# Reading a nanobody interface on an acidic protein surface

An arginine gives this site its character: it sits in a helix, beside an asparagine, on a surface otherwise rich in acidic side chains. A binder has to answer that one basic group and the acids around it, as well as the greasy and aromatic residues between them. The target is a DUF2283 domain-containing protein from a Candidatus Woesearchaeota archaeon, and the binder is a nanobody. All structures and binding outcomes in this document are computational predictions, not laboratory measurements.

Target sequence: MESKHLDARGKGEYTYDFRNDILLFKIKNREYNMSIEFENLVVDIDKEGFITGLRIFDASQLFKLSKIALNKVRSFEFNTKVETGDKKEKVITIQLRFVPMLRNKPMIKQGQDIVREAFSSQIKNSEVLCTVA

Starting nanobody: QVQLQESGGGLVQAGGSLRLSCAASGSLFGYYETGWYRQAPGKEREFVAAIVSARRIKYADSVKGRFTISRDNAKNTVYLQMNSLKPEDTAVYYCAVGDLLDPDSEYWGQGTQVTVSS

The predicted pose of the binder on its target:
Amino acid sequence: MESKHLDARGKGEYTYDFRNDILLFKIKNREYNMSIEFENLVVDIDKEGFITGLRIFDASQLFKLSKIALNKVRSFEFNTKVETGDKKEKVITIQLRFVPMLRNKPMIKQGQDIVREAFSSQIKNSEVLCTVA
Amino acid sequence: QVQLQESGGGLVQAGGSLRLSCAASGSLFGYYETGWYRQAPGKEREFVAAIVSARRIKYADSVKGRFTISRDNAKNTVYLQMNSLKPEDTAVYYCAVGDLLDPDSEYWGQGTQVTVSS
């Protein structure tokens, strides 16, 4: 089964839901279908099983930043890879990088490398690269 | 535009139960927070419960342990199960939806009356 490569550079949207402390990274003009949910991470996928976005809950706690610091970014990117493991599980690797803005000044670049496993027939093997529009 | 229709209200004795439903004309899932608010006569509208995602549910302190919010993705419907009802739960209950991608947006239903007699 071949892996699909999706180039979404320049098509990303960053939204921070201040009230709920949720970071949302979304690829523009992609139709949402469903989510695979983990503890503090949600992976959104389209009807074909390809990633359309990421949601990070309790984001201020995870990144150890104030909620105000999360309202605005100078840049963001995410690179995701979905591959099938030896036990038929889907292994989702996420490289997330962004530069928050506080009081119109860029902060130190933030990053997380996240690996999650799911037993799901809904998500397909792929590689997705997304950067801010 | 999301249109919301509540149902399931009515008159019930104290200690009883009701289940409210909120059906949406568009998809409620994905990037929507869905919740319930209520307004008693002469009082301001107050928060009751909200579901932000499958793992993120919030309740007002006054209803914790008695009310349960849930949603059915296939039916595009949000529910509020209200148990152990008290006369102070008497209010018009409103379904509300916020767009997580546009935090200033909100959509409201018309409301359904819940009356709890002593």

Residues are numbered sequentially along each chain, not by an antibody scheme. The arginine is the target's Arg19. In the starting model it forms a salt bridge with the binder's Glu33. Each variant below is compared with the reference, meaning the best design so far.

## CDR1 beside Tyr32 and Arg55

Problem: Tyr31 sits in CDR1 of the binder. What happens with Tyr31Ile, which keeps a greasy side chain but removes the ring and its hydroxyl?

Solution: Tyr31Ile ranks worse, and the reference stands. Tyr31 packs on the target's Leu24, Lys26, Tyr32, Asp44 and Arg55, and hydrogen-bonds to Asp44. The model gives no reliable placement for Ile31, so its contacts can't be read. A likely reason is that isoleucine offers neither an aromatic ring nor a hydrogen bond.

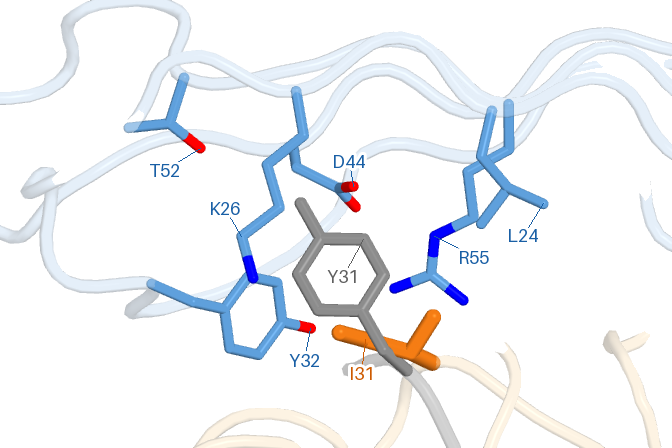
Close-up of Tyr31Ile, with the old side chain in gray, the new one in orange and target residues including Leu24, Lys26, Tyr32, Asp44 and Arg55 in blue. Only one of the repeated predictions is pictured each time, with dashes for its possible hydrogen bonds; only those that persist from model to model count as bonds in the text.

Problem: The same position can carry a long, charged side chain instead. How does Tyr31Arg fare?

Solution: Tyr31Arg is disfavored by the calculation, so Tyr31 stays. Asp44 might seem to invite a positive charge, but the target's Lys26 and Arg55 are also among the residues Tyr31 touches. Repulsion from them may contribute, along with the loss of the ring. The variant's pose is again too uncertain to show which contacts survive.

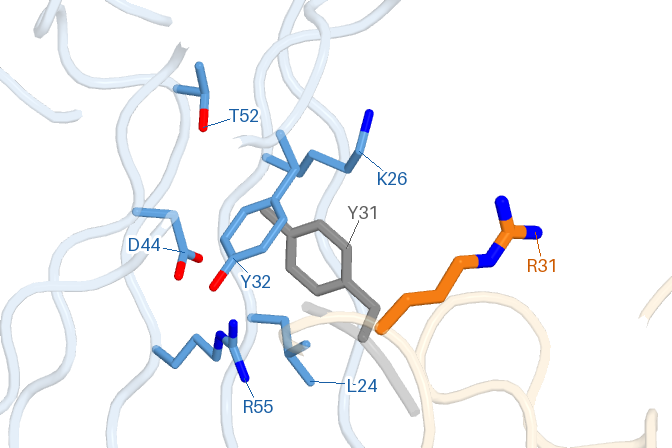
Close-up of Tyr31Arg, laid onto the earlier design's pose, with the target's Leu24, Lys26, Tyr32, Asp44 and Arg55 among the residues drawn.

Problem: Leu28 lies earlier in CDR1 and has no steady contact with the target. Does Leu28Asn, a swap from greasy to polar, matter?

Solution: Leu28Asn is more likely to bind, by the model, and Asn28 is carried forward into a new reference. The contacts don't explain the gain. Asn28 has no steady target contact either, and the salt bridge between the binder's Glu33 and the target's Arg19 is absent from this model.

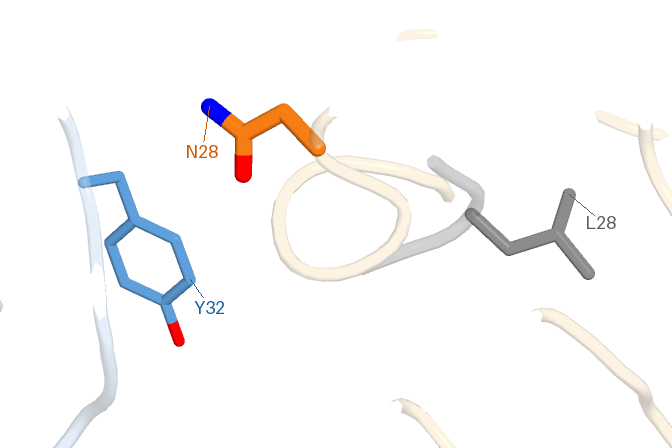
Close-up of Leu28Asn, with the old binder laid onto the new pose and the target's Tyr32 drawn.

## From CDR3's far end to Glu37

Problem: Ser105 is near the end of CDR3. What does Ser105Ile do there?

Solution: Ser105Ile is predicted to be harmful, and the reference keeps Ser105. The serine makes only a slight contact with the target's Arg19, and Ile105 makes no steady one. Elsewhere the picture is mixed: the Glu33 to Arg19 salt bridge returns and Leu100 packs on Leu24, while Tyr31 loses its packing on Leu24, Ser53 its hydrogen bond to Glu37, and Pro103 its packing on Thr15. The contacts alone don't settle why the balance is unfavorable.

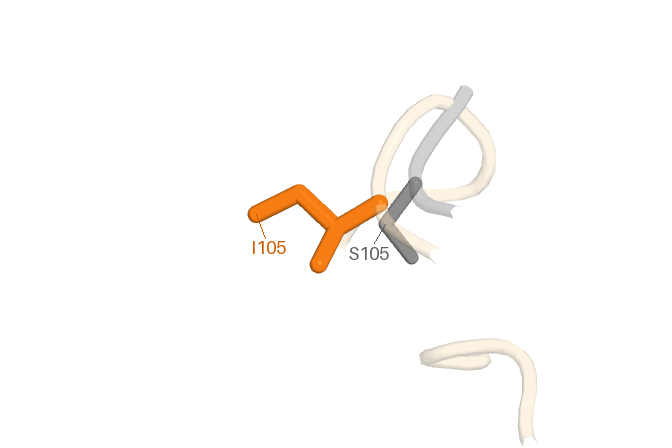
Close-up of Ser105Ile, where no target residue is close enough to be drawn.

Problem: The reference now carries Asn28. Does Tyr31Arg behave differently in this new setting?

Solution: Tyr31Arg ranks far worse here, so Tyr31 remains. In this reference the tyrosine packs on the target's Leu24, Lys26, Tyr32 and Arg55 and hydrogen-bonds to Asp44. Arg31 once more has no trustworthy placement. The earlier inference still fits: a positive charge replaces an aromatic ring close to two basic target residues.

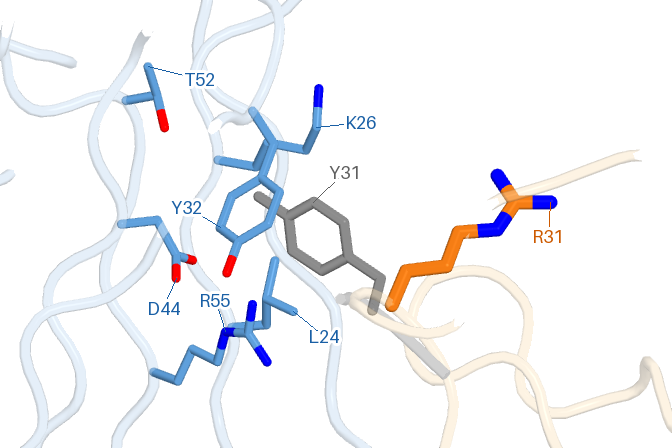
Close-up of Tyr31Arg on the Asn28 background, laid onto the earlier design's pose, with the target's Leu24, Lys26, Tyr32, Asp44 and Arg55 among the residues drawn.

Problem: Ala54, in CDR2, meets the target's Glu37. Is a small added hydroxyl, Ala54Ser, useful?

Solution: Ala54Ser is predicted to destabilize the complex, and Ala54 is kept. The alanine's backbone hydrogen-bonds to Glu37. Ser54 keeps that bond and adds one from its side chain, but the neighboring Ser53 loses its own hydrogen bond to Glu37. The new bond may therefore replace an old one rather than add to the total.

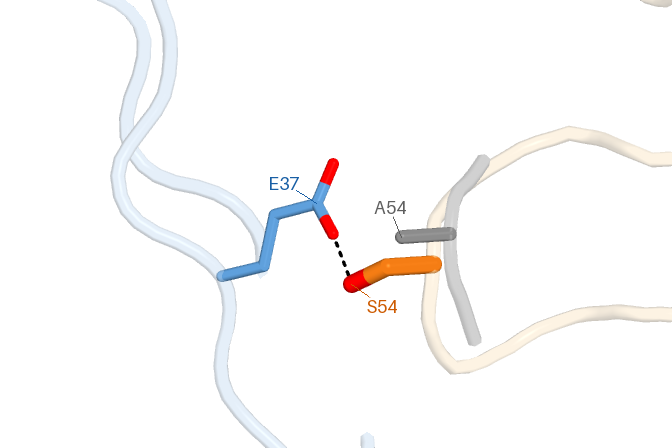
Close-up of Ala54Ser beside the target's Glu37.

## The strand surface around Leu24 and Lys26

Problem: Two edits arrive together, Thr34Met in CDR1 and Leu101Trp in CDR3. What does the pair do?

Solution: Thr34Met + Leu101Trp ranks better, and both edits enter the reference. Leu101 packs on the target's Leu24 and Lys26; Trp101 covers those and also Glu13, Tyr14, Thr15 and Phe25. Residue 34 has no steady target contact before or after. The salt bridge from Glu33 to Arg19 reappears and Leu100 packs on Leu24, though Pro103 loses Thr15. The broad aromatic side chain probably helps, but the pair alone can't divide the credit.

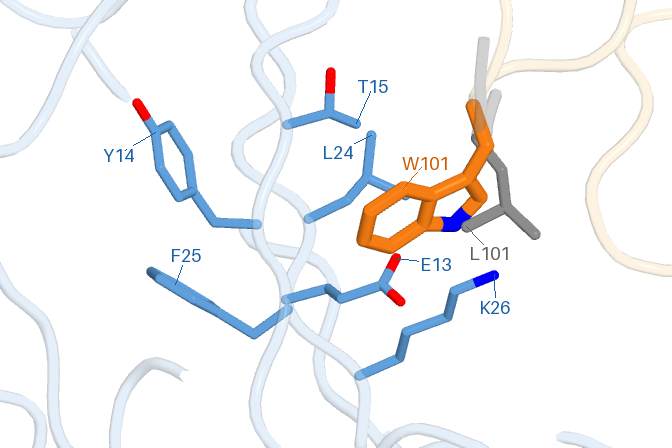
Close-up of Leu101Trp against the target's Glu13, Tyr14, Thr15, Leu24, Phe25 and Lys26.

Problem: Lys26 is basic, so an acid might pair with it. Does Trp101Glu exploit that?

Solution: Trp101Glu is far less likely to bind, by the model, and Trp101 stays. All of the tryptophan's packing disappears except a faint contact between Glu101 and Lys26. The whole pose shifts: Ser53 gains packing on Phe57, but Glu33 loses Arg19 and Arg56 loses its hydrogen bond to the backbone of Glu39. A small charged side chain probably can't replace the wide aromatic surface.

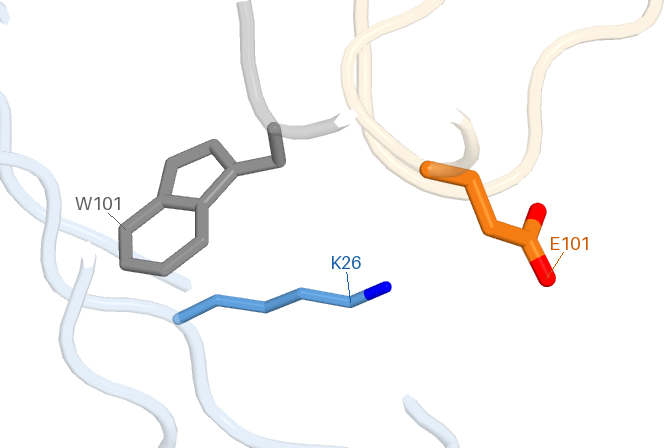
Close-up of Trp101Glu, with the old binder laid onto the new pose and the target's Lys26 drawn.

## From Tyr32 to the acidic edge

Problem: Gly30 is in CDR1, next to Tyr31. What does Gly30Asp bring?

Solution: Gly30Asp is disfavored by the calculation, and the glycine remains. Its backbone hydrogen bond to the target's Arg55 survives the edit, and Asp30 even gains packing on the target's Tyr32. Nothing in these contacts accounts for the poorer result.

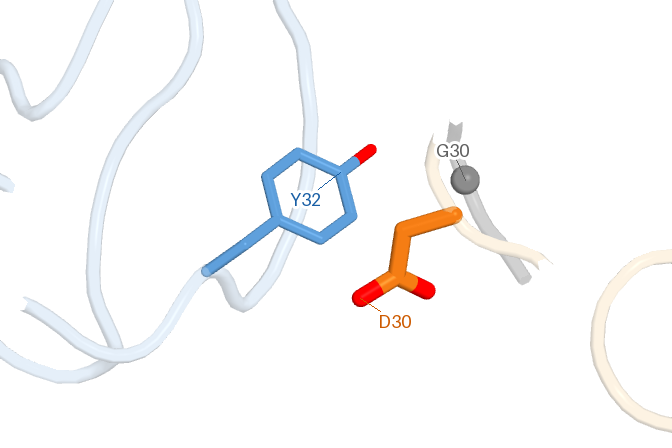
Close-up of Gly30Asp beside the target's Tyr32.

Problem: In CDR2, the binder's Arg55 lies among acids of the target. What if its charge is reversed, as in Arg55Glu?

Solution: Arg55Glu ranks worse, leaving the reference as it was. Arg55 packs on the target's Phe38 and forms a salt bridge with Glu39. Glu55 has neither contact; its backbone hydrogen-bonds to Glu37, but its negative charge sits close to that residue's own. Repulsion between like charges is the likely cost.

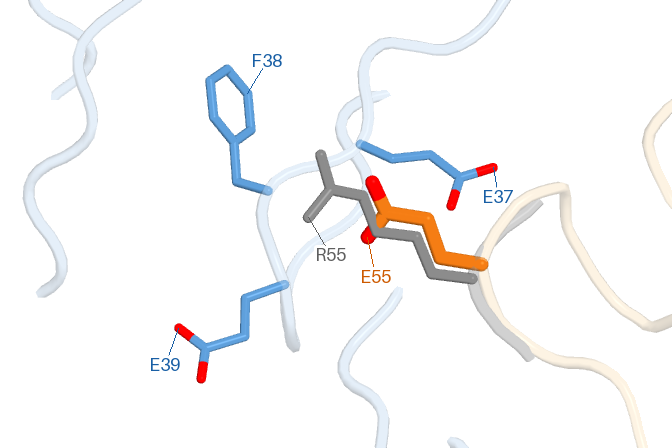
Close-up of Arg55Glu beside the target's Glu37, Phe38 and Glu39.

Problem: Ser53, also in CDR2, makes only light contact with the target's Glu37 and Phe57. Does the extra methyl of Ser53Thr change much?

Solution: Ser53Thr is predicted to be harmless, about level with the reference, and Ser53 is retained. Thr53 hydrogen-bonds to Glu37 and packs on it. Meanwhile, Ala54 loses its backbone hydrogen bond to Glu37, and the binder's Arg55 loses its salt bridge with Glu39. These gains and losses may roughly cancel.

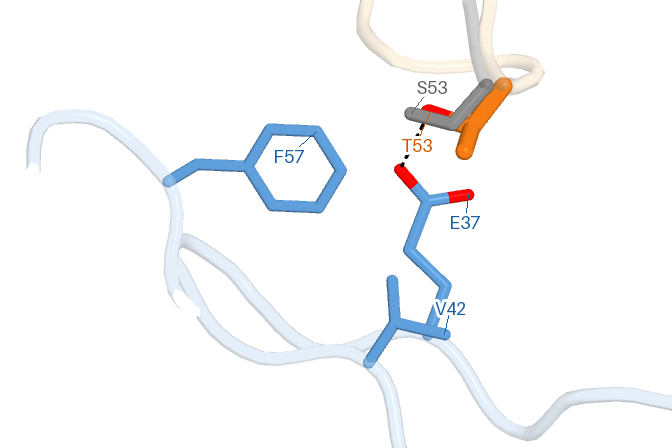
Close-up of Ser53Thr, with the target's Glu37 and Phe57 among the residues drawn.

Problem: Arg56 is the next basic residue in CDR2. What does Arg56Gly, which strips away the side chain, reveal?

Solution: Arg56Gly is predicted to destabilize the complex, so Arg56 stays. The arginine side chain hydrogen-bonds to the backbone of Glu39, packs on Phe57 and forms a salt bridge with Asp58. Gly56 keeps only a trace of contact with Phe57. New packing by Val52 on Ile22 and by Lys58 on Asn20 doesn't appear to compensate, and the binder's Arg55 also loses Phe38 and Glu39. Losing a positive charge at an acidic edge is a plausible cause.

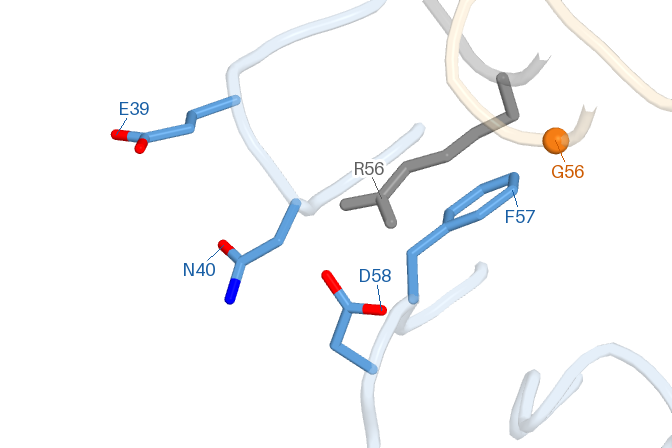
Close-up of Arg56Gly beside the target's Glu39, Asn40, Phe57 and Asp58.

## CDR3 at Asp17 and Arg19

Problem: Gly98 opens CDR3 without touching the target steadily. Does Gly98Arg find a partner?

Solution: Gly98Arg is favored by the calculation, and Arg98 joins the reference. It forms a salt bridge with the target's Asp17 and packs on Arg19, even though those two arginines carry like charges. Leu100 gains packing on Asp17, while the binder's Arg55 loses its salt bridge with Glu39. The new pairing with Asp17 probably outweighs the drawbacks.

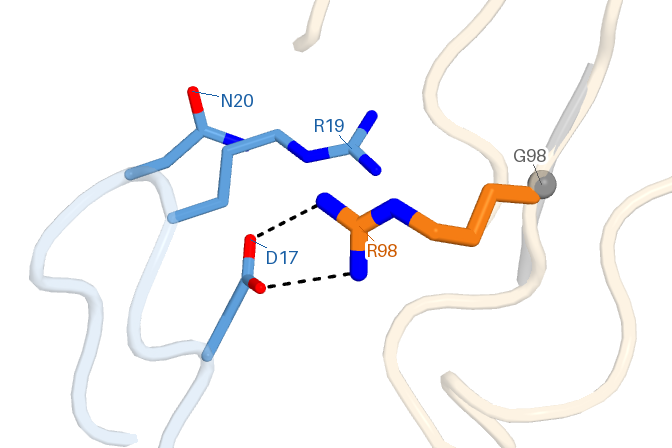
Close-up of Gly98Arg beside the target's Asp17, Arg19 and Asn20.

Problem: Would a small polar residue serve as well at this position? Consider Arg98Ser.

Solution: Arg98Ser is less likely to bind, by the model, and Arg98 is kept. Ser98 has no steady target contact, so the salt bridge with Asp17 is gone, as is Leu100's packing there. The binder's Arg55 regains Glu39, but that doesn't rescue the ranking. This fits the idea that charge and reach matter here.

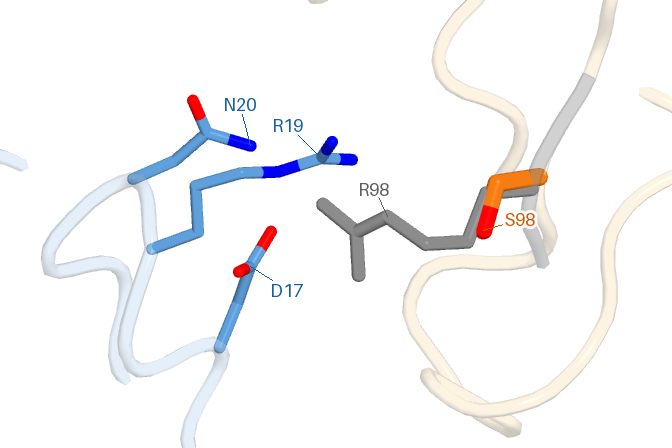
Close-up of Arg98Ser beside the target's Asp17, Arg19 and Asn20.

## CDR2 and CDR3 together

Problem: Two gentler swaps are made at once: Arg56Lys keeps the charge, and Trp101Tyr keeps an aromatic ring. Is the pair tolerated?

Solution: Arg56Lys + Trp101Tyr ranks worse, so neither edit is carried forward. Lys56 keeps the salt bridge with Asp58 but loses its hydrogen bonds to Glu39 and Asn40, turning instead to Asn20 and Ile22. Tyr101 packs only on Leu24 and Lys26. Tyr31 also loses Asp44, and Gly30 loses the target's Arg55. The smaller ring may cost contact area, but the two effects can't be separated.

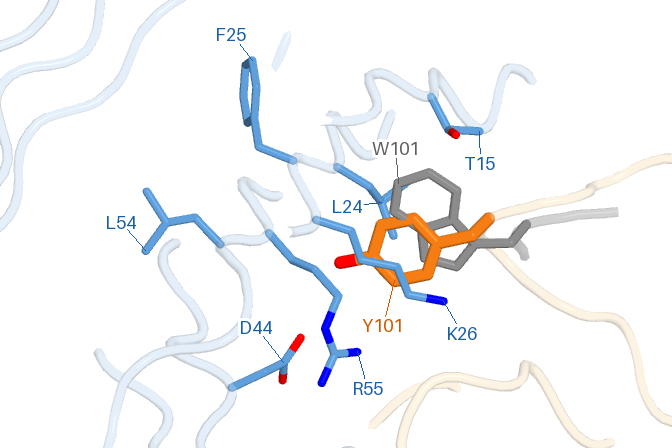
Close-up of Trp101Tyr, with the target's Thr15, Leu24, Phe25, Lys26, Asp44 and Arg55 among the residues drawn.

The overall best is the design carrying Leu28Asn, Thr34Met, Leu101Trp and Gly98Arg, which the model ranks far better than the starting nanobody.

Final nanobody: QVQLQESGGGLVQAGGSLRLSCAASGSNFGYYEMGWYRQAPGKEREFVAAIVSARRIKYADSVKGRFTISRDNAKNTVYLQMNSLKPEDTAVYYCAVRDLWDPDSEYWGQGTQVTVSS

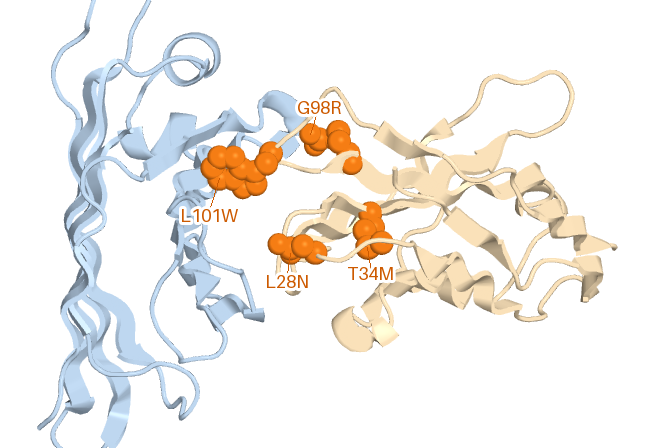
The whole final complex, with the target in pale blue, the binder in pale orange and the side chains that differ from the start as orange spheres.

## What this target wants from a binder

The predictions favor an aromatic residue with a polar tip at binder position 31, where tyrosine meets Leu24, Tyr32, Asp44 and Arg55; isoleucine and arginine both fare worse. At 101 they favor a broad aromatic side chain over the strands. Glutamate is strongly disfavored there, while the evidence for tryptophan over leucine or tyrosine comes only from paired edits.

The acids call for basic partners: arginine at 98 for Asp17, at 55 near Phe38 and Glu39, and at 56 for Asp58. An acid at 55 or no side chain at 56 is predicted to hurt; lysine at 56 remains unresolved. Glu33 is the natural counterpart to the target's Arg19, though no edit tests it.

Small residues suit 30 and 54, where aspartate and serine respectively rank worse despite keeping the backbone hydrogen bonds. Position 53 tolerates serine or threonine. Asparagine at 28 is favored and isoleucine at 105 disfavored, both without a clear explanation from the contacts. A new contact is therefore worth having only if the rest of the interface holds.